Replacements in a minibinder against a DinB family protein

Target, a DinB family protein: MTTTEPTTEPTTEATTKPLTGERADLLETLAKHRHFLRFTTRDLTDEQAGLRTTVSELCLGGLIKHTAAAERNWTDFIVNGPSAMGDFTAMTEADWARRADEFKMLPGETLAGVLDDYAEVARRTEELIAALPDLGAAHPLPKAPWFEADTEWSARRVLLHVIAETAQHAGHADIIREALDGAKSMG

Starting minibinder: SDEEEERLRKAVIFIRLYAKYMGDVLSPRFVRFVARAFDVDEDEVRRVARDIADELADEGITPDVYLP

Backbone model:
């Protein structure tokens, strides 16, 4: 009668059951699109990850960097509300330049390094979603021209946004990769 | 007044950086946002935004930042 003690930690008994329902659907969908995005970078060098291969200035490594940062920032918003994103009206030129650098492979950065960071972000998101008391808990959006005024987003709505953004960038990355060497994600 | 001038100066800085990095500062939604956020007259915001957009277009400056 070996009983693996599946979870002796007091907080984990709910997690010994298979995750089903809405949380499972959200996490599985997000993981699928993270996979498609990461897959576009397979077999590439650091130099190739930073190349501009289309009329767009986007590159594959930069898309990984940006998507990781966006997921991190939105999950911070789930926990801490709009203060996690700062005051967009007070951003300095240096702040804006740092956001632009998010889309580029900078000197000293490697594709492996940005992929490792993305994997860590992914693990933290999965832990957060599994542990949240209520996916319906909401915070006001930060003030910004691209957000509707007086709007709140629940954790559920944030995750839908992150899924959509990840899928959008996976589509961008698929075209960028195809332009580089003909490789396709869905093949 | 000095307070009105300071609020407008801050709005101009924001509009210029937004135009440089995001692009469109002429939409009614953007203009209304700035007017409210900085407590500045909406017609003044629109006038300044138009001047800034024209200046940057003449310089060939295009946005570099994508936001979620």
């Amino acid at each position: 009668m070996t009983t693996t003690e599946p979870t002796t930690e007091p907080t984990t008994e709910a997690t010994t059951k298979p995750l089903t329902g809405e949380r499972a659907d959200l996490l599985e969908t997000l993981a699928k699109h993270r996979h498609f995005l990461r897959f576009t970078t397979r077999d590439l060098t650091d130099e190739q990850a930073g190349l501009r291969t289309t009329v767009s200035e986007l590159c594959l490594g930069g898309l990984i960097k940006h998507t990781a940062a966006a997921e991190r920032n939105w999950t911070d918003f789930i926990v801490n509300g709009p203060s996690a994103m700062g005051d967009f009206t007070a951003m300095t030129e240096a702040d804006w330049a740092r956001r632009a650098d998010e889309f580029k492979m900078l000197p000293g950065e490697t594709l492996a390094g940005v992929l490792d960071d993305y994997a860590e972000v992914a693990r933290r998101t999965e832990e957060l979603i599994a542990a949240l008391p209520d996916l319906g808990a909401a915070h006001p959006l930060p003030k910004a021209p691209w957000f509707e005024a007086d709007t709140e987003w629940s954790a559920r709505r944030v995750l839908l946004h992150v899924i959509a953004e990840t899928a959008q960038h996976a589509g961008h990355a698929d075209i960028i990769r195809e332009a580089l060497d003909g490789a396709k994600s869905m093949g | 007044s000095d307070e009105e001038e300071e609020r407008l100066r801050k709005a101009v800085i924001f509009i210029r950086l937004y135009a440089k990095y995001m692009g469109d500062v002429l939409s009614p939604r953007f203009v209304r946002f700035v007017a409210r956020a900085f407590d500045v007259d909406e017609d003044e915001v629109r006038r300044v935004a138009r001047d800034i957009a024209d200046e940057l277009a003449d310089e060939g400056i295009t946005p570099d930042v994508y936001l979620p």

All structures and binding outcomes described here are computational predictions, and none has been measured experimentally.

(1) The first mutant carries p.Leu67Ser, in the binder's C-terminal loop, where the leucine rests against target Trp96 and Arg99. Target binding is predicted to be roughly preserved, and the starting design remains the baseline. The serine only grazes target His66, Arg99, Phe103 and Glu165, while binder Pro68 gains contact with target Trp146. The leucine thus seems dispensable, perhaps because its neighbor makes up for it.

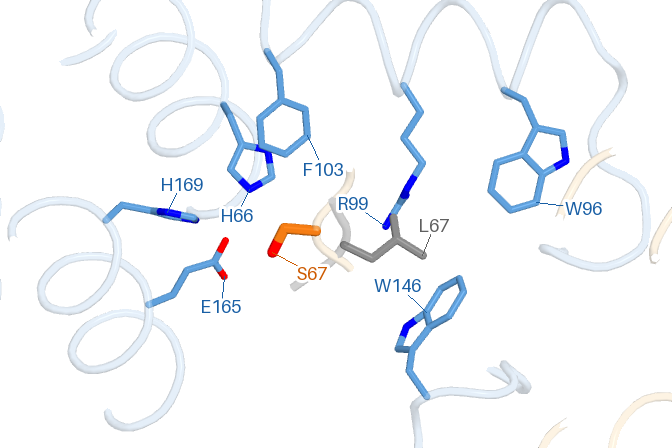
Close-up of p.Leu67Ser with target His66, Trp96, Arg99, Phe103 and Glu165, showing the old side chain in gray, the new one in orange and target residues in blue. Only one of the repeated predictions is pictured each time, with dashes for its possible hydrogen bonds; the text goes by what most predictions agree on, which may be fewer bonds.

(2) In p.Phe33Tyr+p.Val65Gln, the helix 2 phenylalanine being replaced lies against target Thr89, Lys143, Ala144 and Pro145, and the loop valine against target Ala100. The pair is likely a setback and is not kept. Tyr33 retains the same partners, but Gln65 finds no stable contact. Binder Tyr18 and Pro68 gain target Trp96 and Trp146, respectively, whereas binder Phe14 loses target Pro145, Leu17 loses target Thr92, and Arg29 loses its hydrogen bond to the target Phe147 backbone. Both replacements add polarity at nonpolar contacts, and either could be responsible.

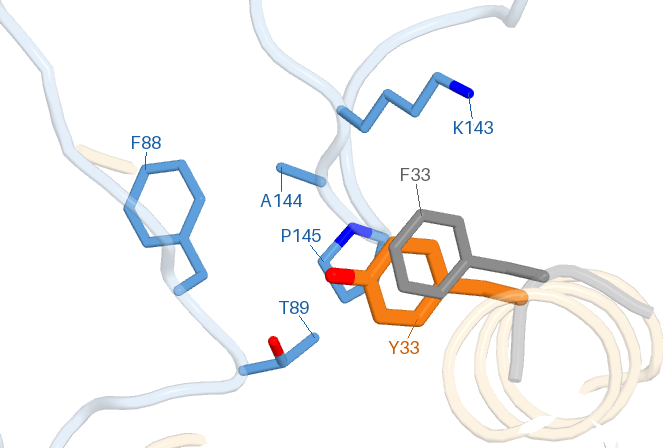
Close-up of p.Phe33Tyr with target Phe88, Thr89, Lys143, Ala144 and Pro145.

(3) The mutant p.Leu17Tyr+p.Phe33Met alters both binder helices. Leu17, in helix 1, nestles against target Thr92, Glu93 and Trp96, while Phe33 covers target Thr89 and Lys143 to Pro145. The predicted effect on binding is strongly detrimental, and the baseline stands. The complex cannot be modelled with confidence, so no new contacts can be assigned. Tyrosine may be too bulky for the leucine's site, or flexible methionine may be a poor substitute for a flat ring.

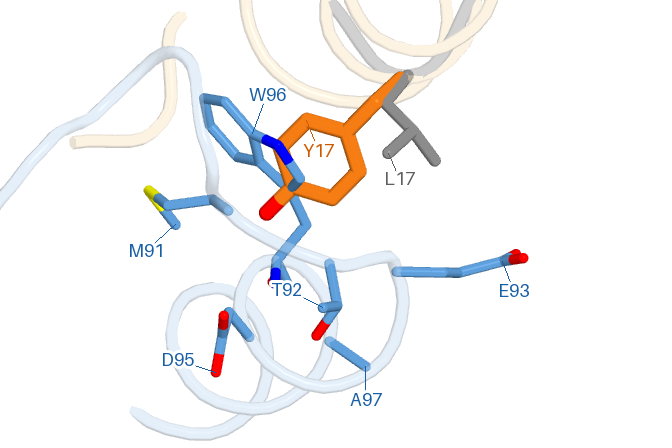
Close-up of p.Leu17Tyr, with the mutant laid onto the baseline pose, beside target Thr92, Glu93, Trp96 and Ala97.

(4) Next, p.Leu17Tyr+p.Leu67Met replaces the same helix 1 leucine along with the loop leucine that meets target Trp96 and Arg99. For this binder, the combination is predicted to hinder binding severely, and it is dropped. Again, no reliable binding arrangement emerges. Because Tyr17 is common to both such mutants and position 67 tolerates serine, crowding at position 17 is the simplest inference, although the tyrosine is not tested alone.

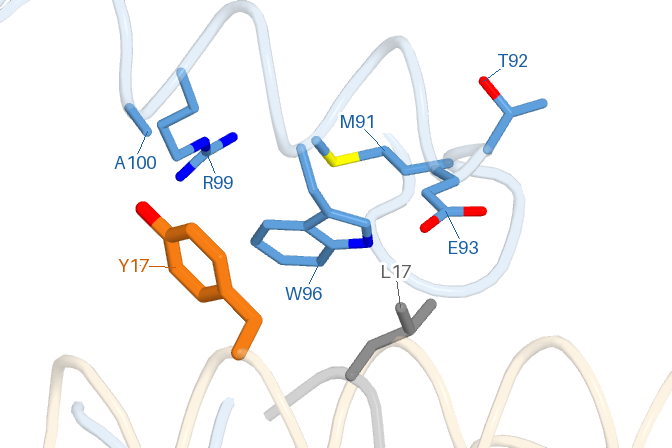
Close-up of p.Leu17Tyr with target Met91, Thr92, Glu93 and Trp96.

(5) The replacement p.Tyr18Glu removes a helix 1 ring that lies against target Pro145 and Trp146. With it in place, predicted binding falls, so the tyrosine stays. Glu18 touches target Trp96 instead of either former partner. Proline and tryptophan offer broad nonpolar faces, which probably suit an aromatic ring better than a carboxylate that is costly to strip of water.

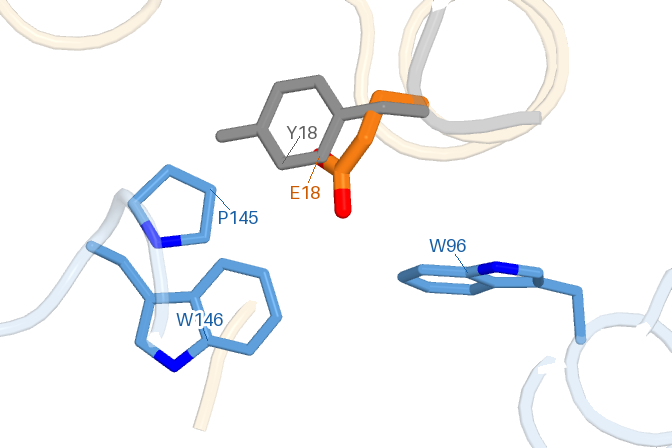
Close-up of p.Tyr18Glu with target Trp96, Pro145 and Trp146.

(6) The loop replacement p.Asp64Val affects an aspartate that only brushes target Glu57. Introduced into the binder, it gives an improved predicted affinity, and this mutant becomes the baseline. Val64 makes just glancing contact with target Glu57 and Ala100, and binder Tyr18 now also reaches target Trp96. With so little new packing, the gain plausibly comes from removing a negative charge near the target glutamate.

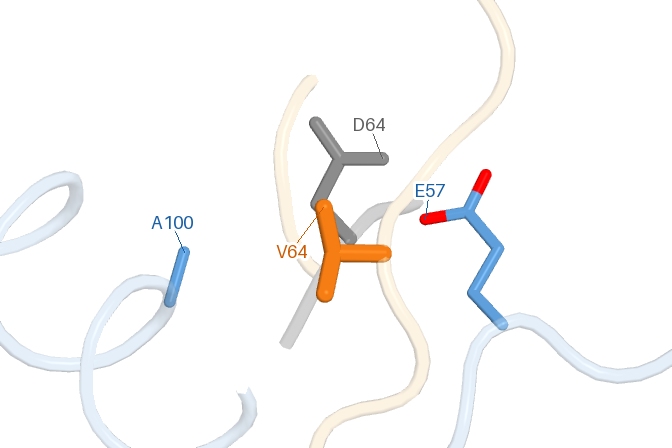
Close-up of p.Asp64Val with target Glu57 and Ala100.

(7) This mutant carries p.Pro68Phe at the binder's last residue, which in the new baseline leans on target Trp146. Modelled target binding is essentially preserved, and the replacement is not carried forward. Phe68 likewise engages only Trp146. The larger ring finds no further partner in this setting, which may be why it adds nothing evident.

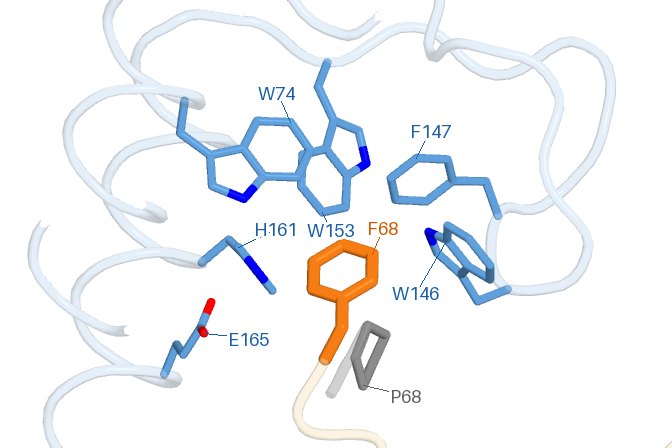
Close-up of p.Pro68Phe with target Trp74, Trp146, Phe147 and Trp153.

(8) Here p.Leu67Ser is made in the Val64 baseline, where the leucine sits against target His169. The replacement is likely a wash, and the baseline is unchanged. Ser67 lies against target Glu165 without forming a hydrogen bond. One modest contact appears to be traded for another.

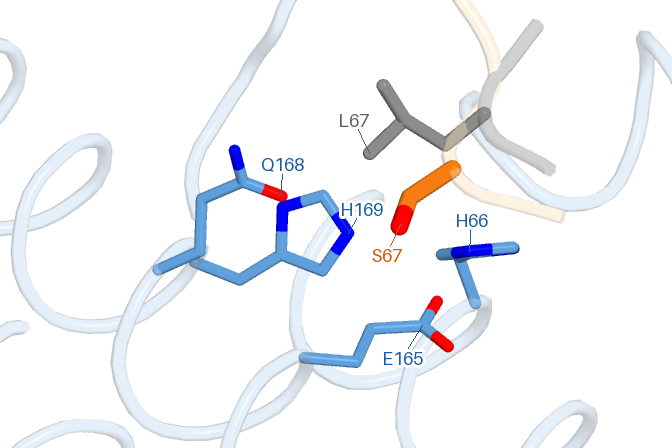
Close-up of p.Leu67Ser with target His66, Glu165, Gln168 and His169.

(9) The mutant p.Leu67Ser+p.Pro68Phe combines the previous two replacements, removing the leucine beside target His169 and the proline beside target Trp146. The computed effect on binding is favorable, and both enter the baseline. Ser67 now hydrogen bonds to target His66 and Glu165, and Phe68 settles among target Phe88, Met91, Trp96, Arg99 and Trp146. Binder Val65 gains contact with target Arg99 and Ala100, and binder Tyr66 hydrogen bonds to the backbone of target Glu57. Since neither replacement helps alone, they appear to cooperate. A small polar residue at 67 and the release of proline's backbone constraint may together let the tail reseat, with its ring in a largely hydrophobic pocket.

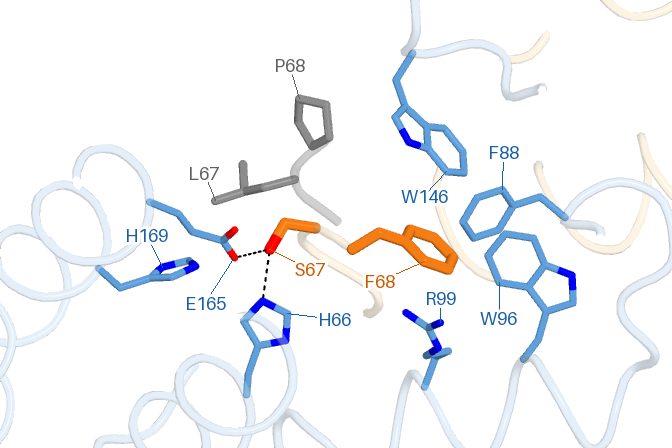
Close-up of p.Leu67Ser+p.Pro68Phe, with the old binder laid onto the new pose, beside target His66, Phe88, Trp96, Arg99, Trp146 and Glu165.

(10) Two rings are replaced in p.Phe38Trp+p.Phe68Asn: Phe38 of helix 2, which touches target Thr89, and Phe68, which occupies the pocket just described. For this binder, the pair is expected to hinder binding greatly, and it is discarded. Trp38 still meets Thr89, but Asn68 merely skims target residues including Trp74, Arg99, Trp146 and Phe147. Binder Tyr66 and Ser67 lose their hydrogen bonds to target Glu57 and His66, respectively, and binder Leu17 loses target Thr92. A small amide probably cannot anchor the tail as the ring does, though Trp38 may share the blame.

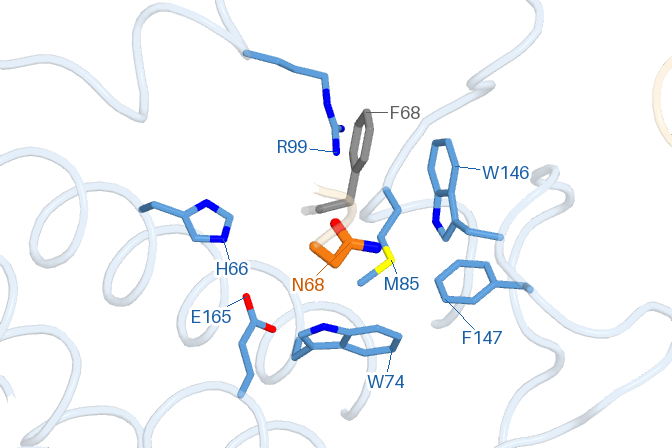
Close-up of p.Phe68Asn with target His66, Trp74, Arg99, Trp146 and Phe147.

(11) The replacement p.Arg29Val removes a helix 2 arginine that hydrogen bonds to the backbone of target Pro145. With valine in place, modelled binding falls sharply, and the arginine is retained. Val29 is only in faint contact with target Pro145 and Glu148. It is short and has no side-chain donor, so the lost hydrogen bond is a likely cause. Removing a positive charge near Glu148, the arginine's salt-bridge partner in the starting design, may also matter.

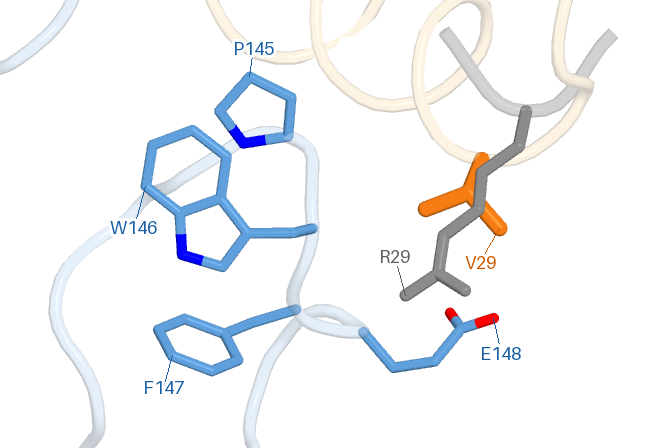
Close-up of p.Arg29Val with target Pro145, Trp146, Phe147 and Glu148.

(12) In helix 1, p.Leu17Ile+p.Lys20Tyr replaces the leucine against target Thr92, Glu93 and Trp96, and the lysine that forms a salt bridge with Glu93. Introduced into the binder, the pair gives a badly compromised predicted affinity and is not adopted. Ile17 keeps Glu93 and Trp96 but not Thr92, and Tyr20 has no lasting partner. The hydrogen bond from binder Arg29 shifts from the target Pro145 backbone to that of Trp146, binder Val65 loses target Arg99, and binder Ser67 loses its bond to target His66. The missing charge pair and isoleucine's different branching are both plausible causes.

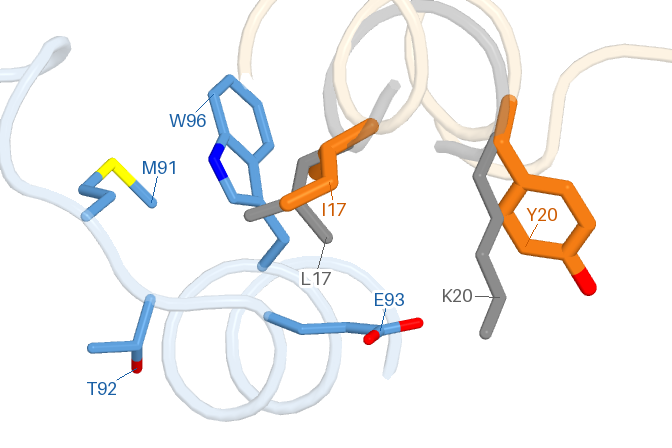
Close-up of p.Leu17Ile+p.Lys20Tyr with target Met91, Thr92, Glu93 and Trp96.

(13) The mutant p.Leu17Ser+p.Phe68Lys changes two binder residues that touch target Trp96, one from helix 1 and the other from within the tail's pocket. Predicted target binding is greatly diminished, and the baseline holds. Ser17 retains only Trp96, Lys68 just brushes target Arg99 and Trp146, and binder Tyr18 loses Trp96. Serine is probably too small to replace the leucine, and lysine brings a positive charge to a greasy site bordered by arginine. Their separate contributions are unresolved.

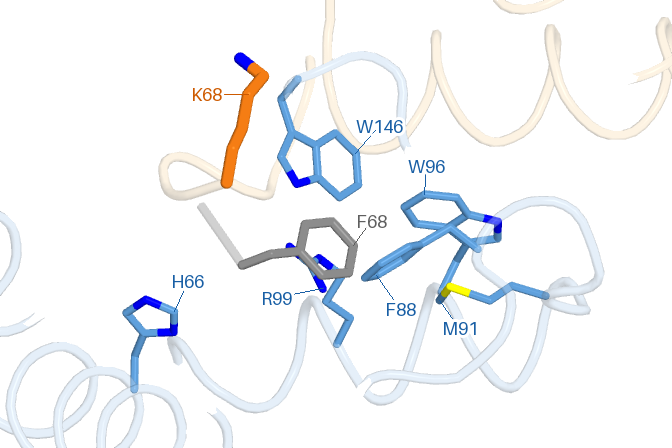
Close-up of p.Phe68Lys with target Phe88, Met91, Trp96, Arg99 and Trp146.

(14) The replacement p.Thr62Lys affects a loop threonine with no consistent target contact. It is likely an improvement and joins the baseline. Lys62 lies along target Glu57, forms a salt bridge with it and hydrogen bonds to the backbone of target Val55. Binder Val64 also settles against Glu57. These gains apparently outweigh the like charge of nearby target Arg52. As with p.Asp64Val, making this stretch of the binder less negative seems to suit the target glutamate.

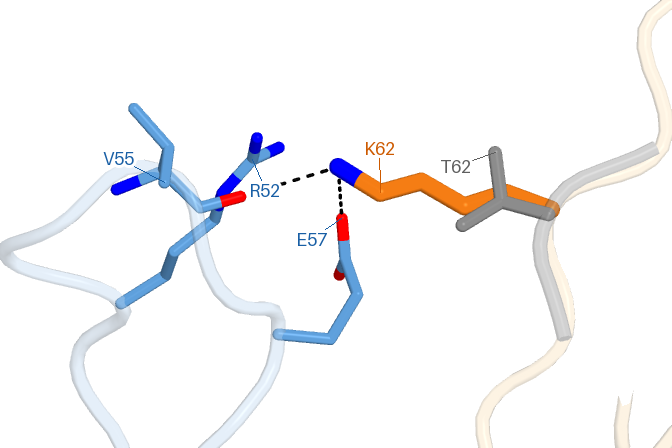
Close-up of p.Thr62Lys with target Arg52, Val55 and Glu57.

(15) The replacement p.Phe33Ile removes the helix 2 ring spanning target Thr89, Lys143, Ala144 and Pro145. Its computed effect on binding is strongly detrimental, and it is not kept. Ile33 reaches only Pro145, and binder Leu17, Tyr21 and Val65 lose contact with target Thr92, Glu93 and Trp96, respectively. Hydrophobicity alone seems insufficient, since the shorter, branched side chain does not bridge the two target loops.

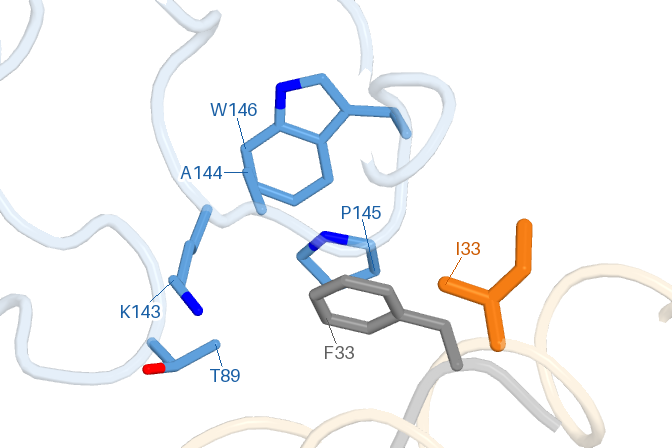
Close-up of p.Phe33Ile with target Thr89, Lys143, Ala144 and Pro145.

The best design overall is mutant 14, which carries p.Thr62Lys+p.Asp64Val+p.Leu67Ser+p.Pro68Phe. Its interface is modelled with confidence, and it is predicted to bind far better than the starting design.

Final minibinder: SDEEEERLRKAVIFIRLYAKYMGDVLSPRFVRFVARAFDVDEDEVRRVARDIADELADEGIKPVVYSF

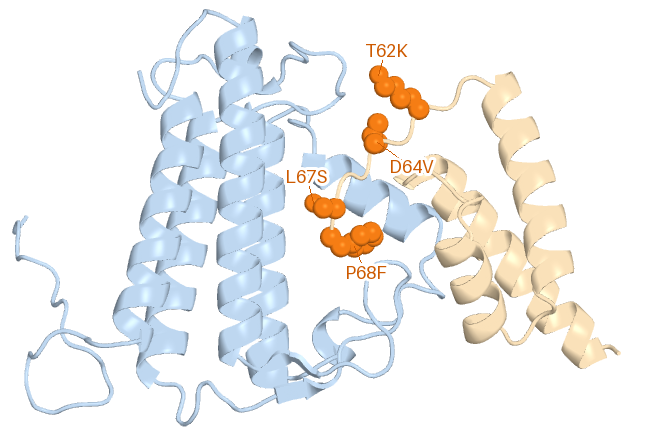
The whole final complex, with the target in pale blue, the binder in pale orange and side chains that differ from the start as orange spheres.

Against this target, the predictions favor a nonpolar and aromatic face covering Trp96 and the Pro145–Trp146 loop. Binder Leu17, Tyr18, Tyr21 and Met22 surround target Trp96, while Phe14, Phe30, Phe33 and Phe38 cover target Thr89 and Pro145 between them. Single replacements support a ring at binder positions 18 and 33 and a long hydrogen-bond donor, arginine, at 29. Leucine at 17 and a lysine at 20 to pair with target Glu93 also look worth keeping, although they are changed only in double mutants.

In the binder's tail, the predictions favor a positive residue at 62 and an uncharged one at 64, both beside target Glu57, with Val65 and Tyr66 lying along the target. They also favor serine at 67, which in the final model hydrogen bonds to target His66 and His169, together with phenylalanine at 68 in the pocket lined by target Phe88, Met91, Trp96, Arg99 and Trp146. They disfavor a carboxylate at 18 or 64, short branched side chains at 29 or 33 and, less certainly, polar residues at 65 or 68 and changes of size or shape at 17.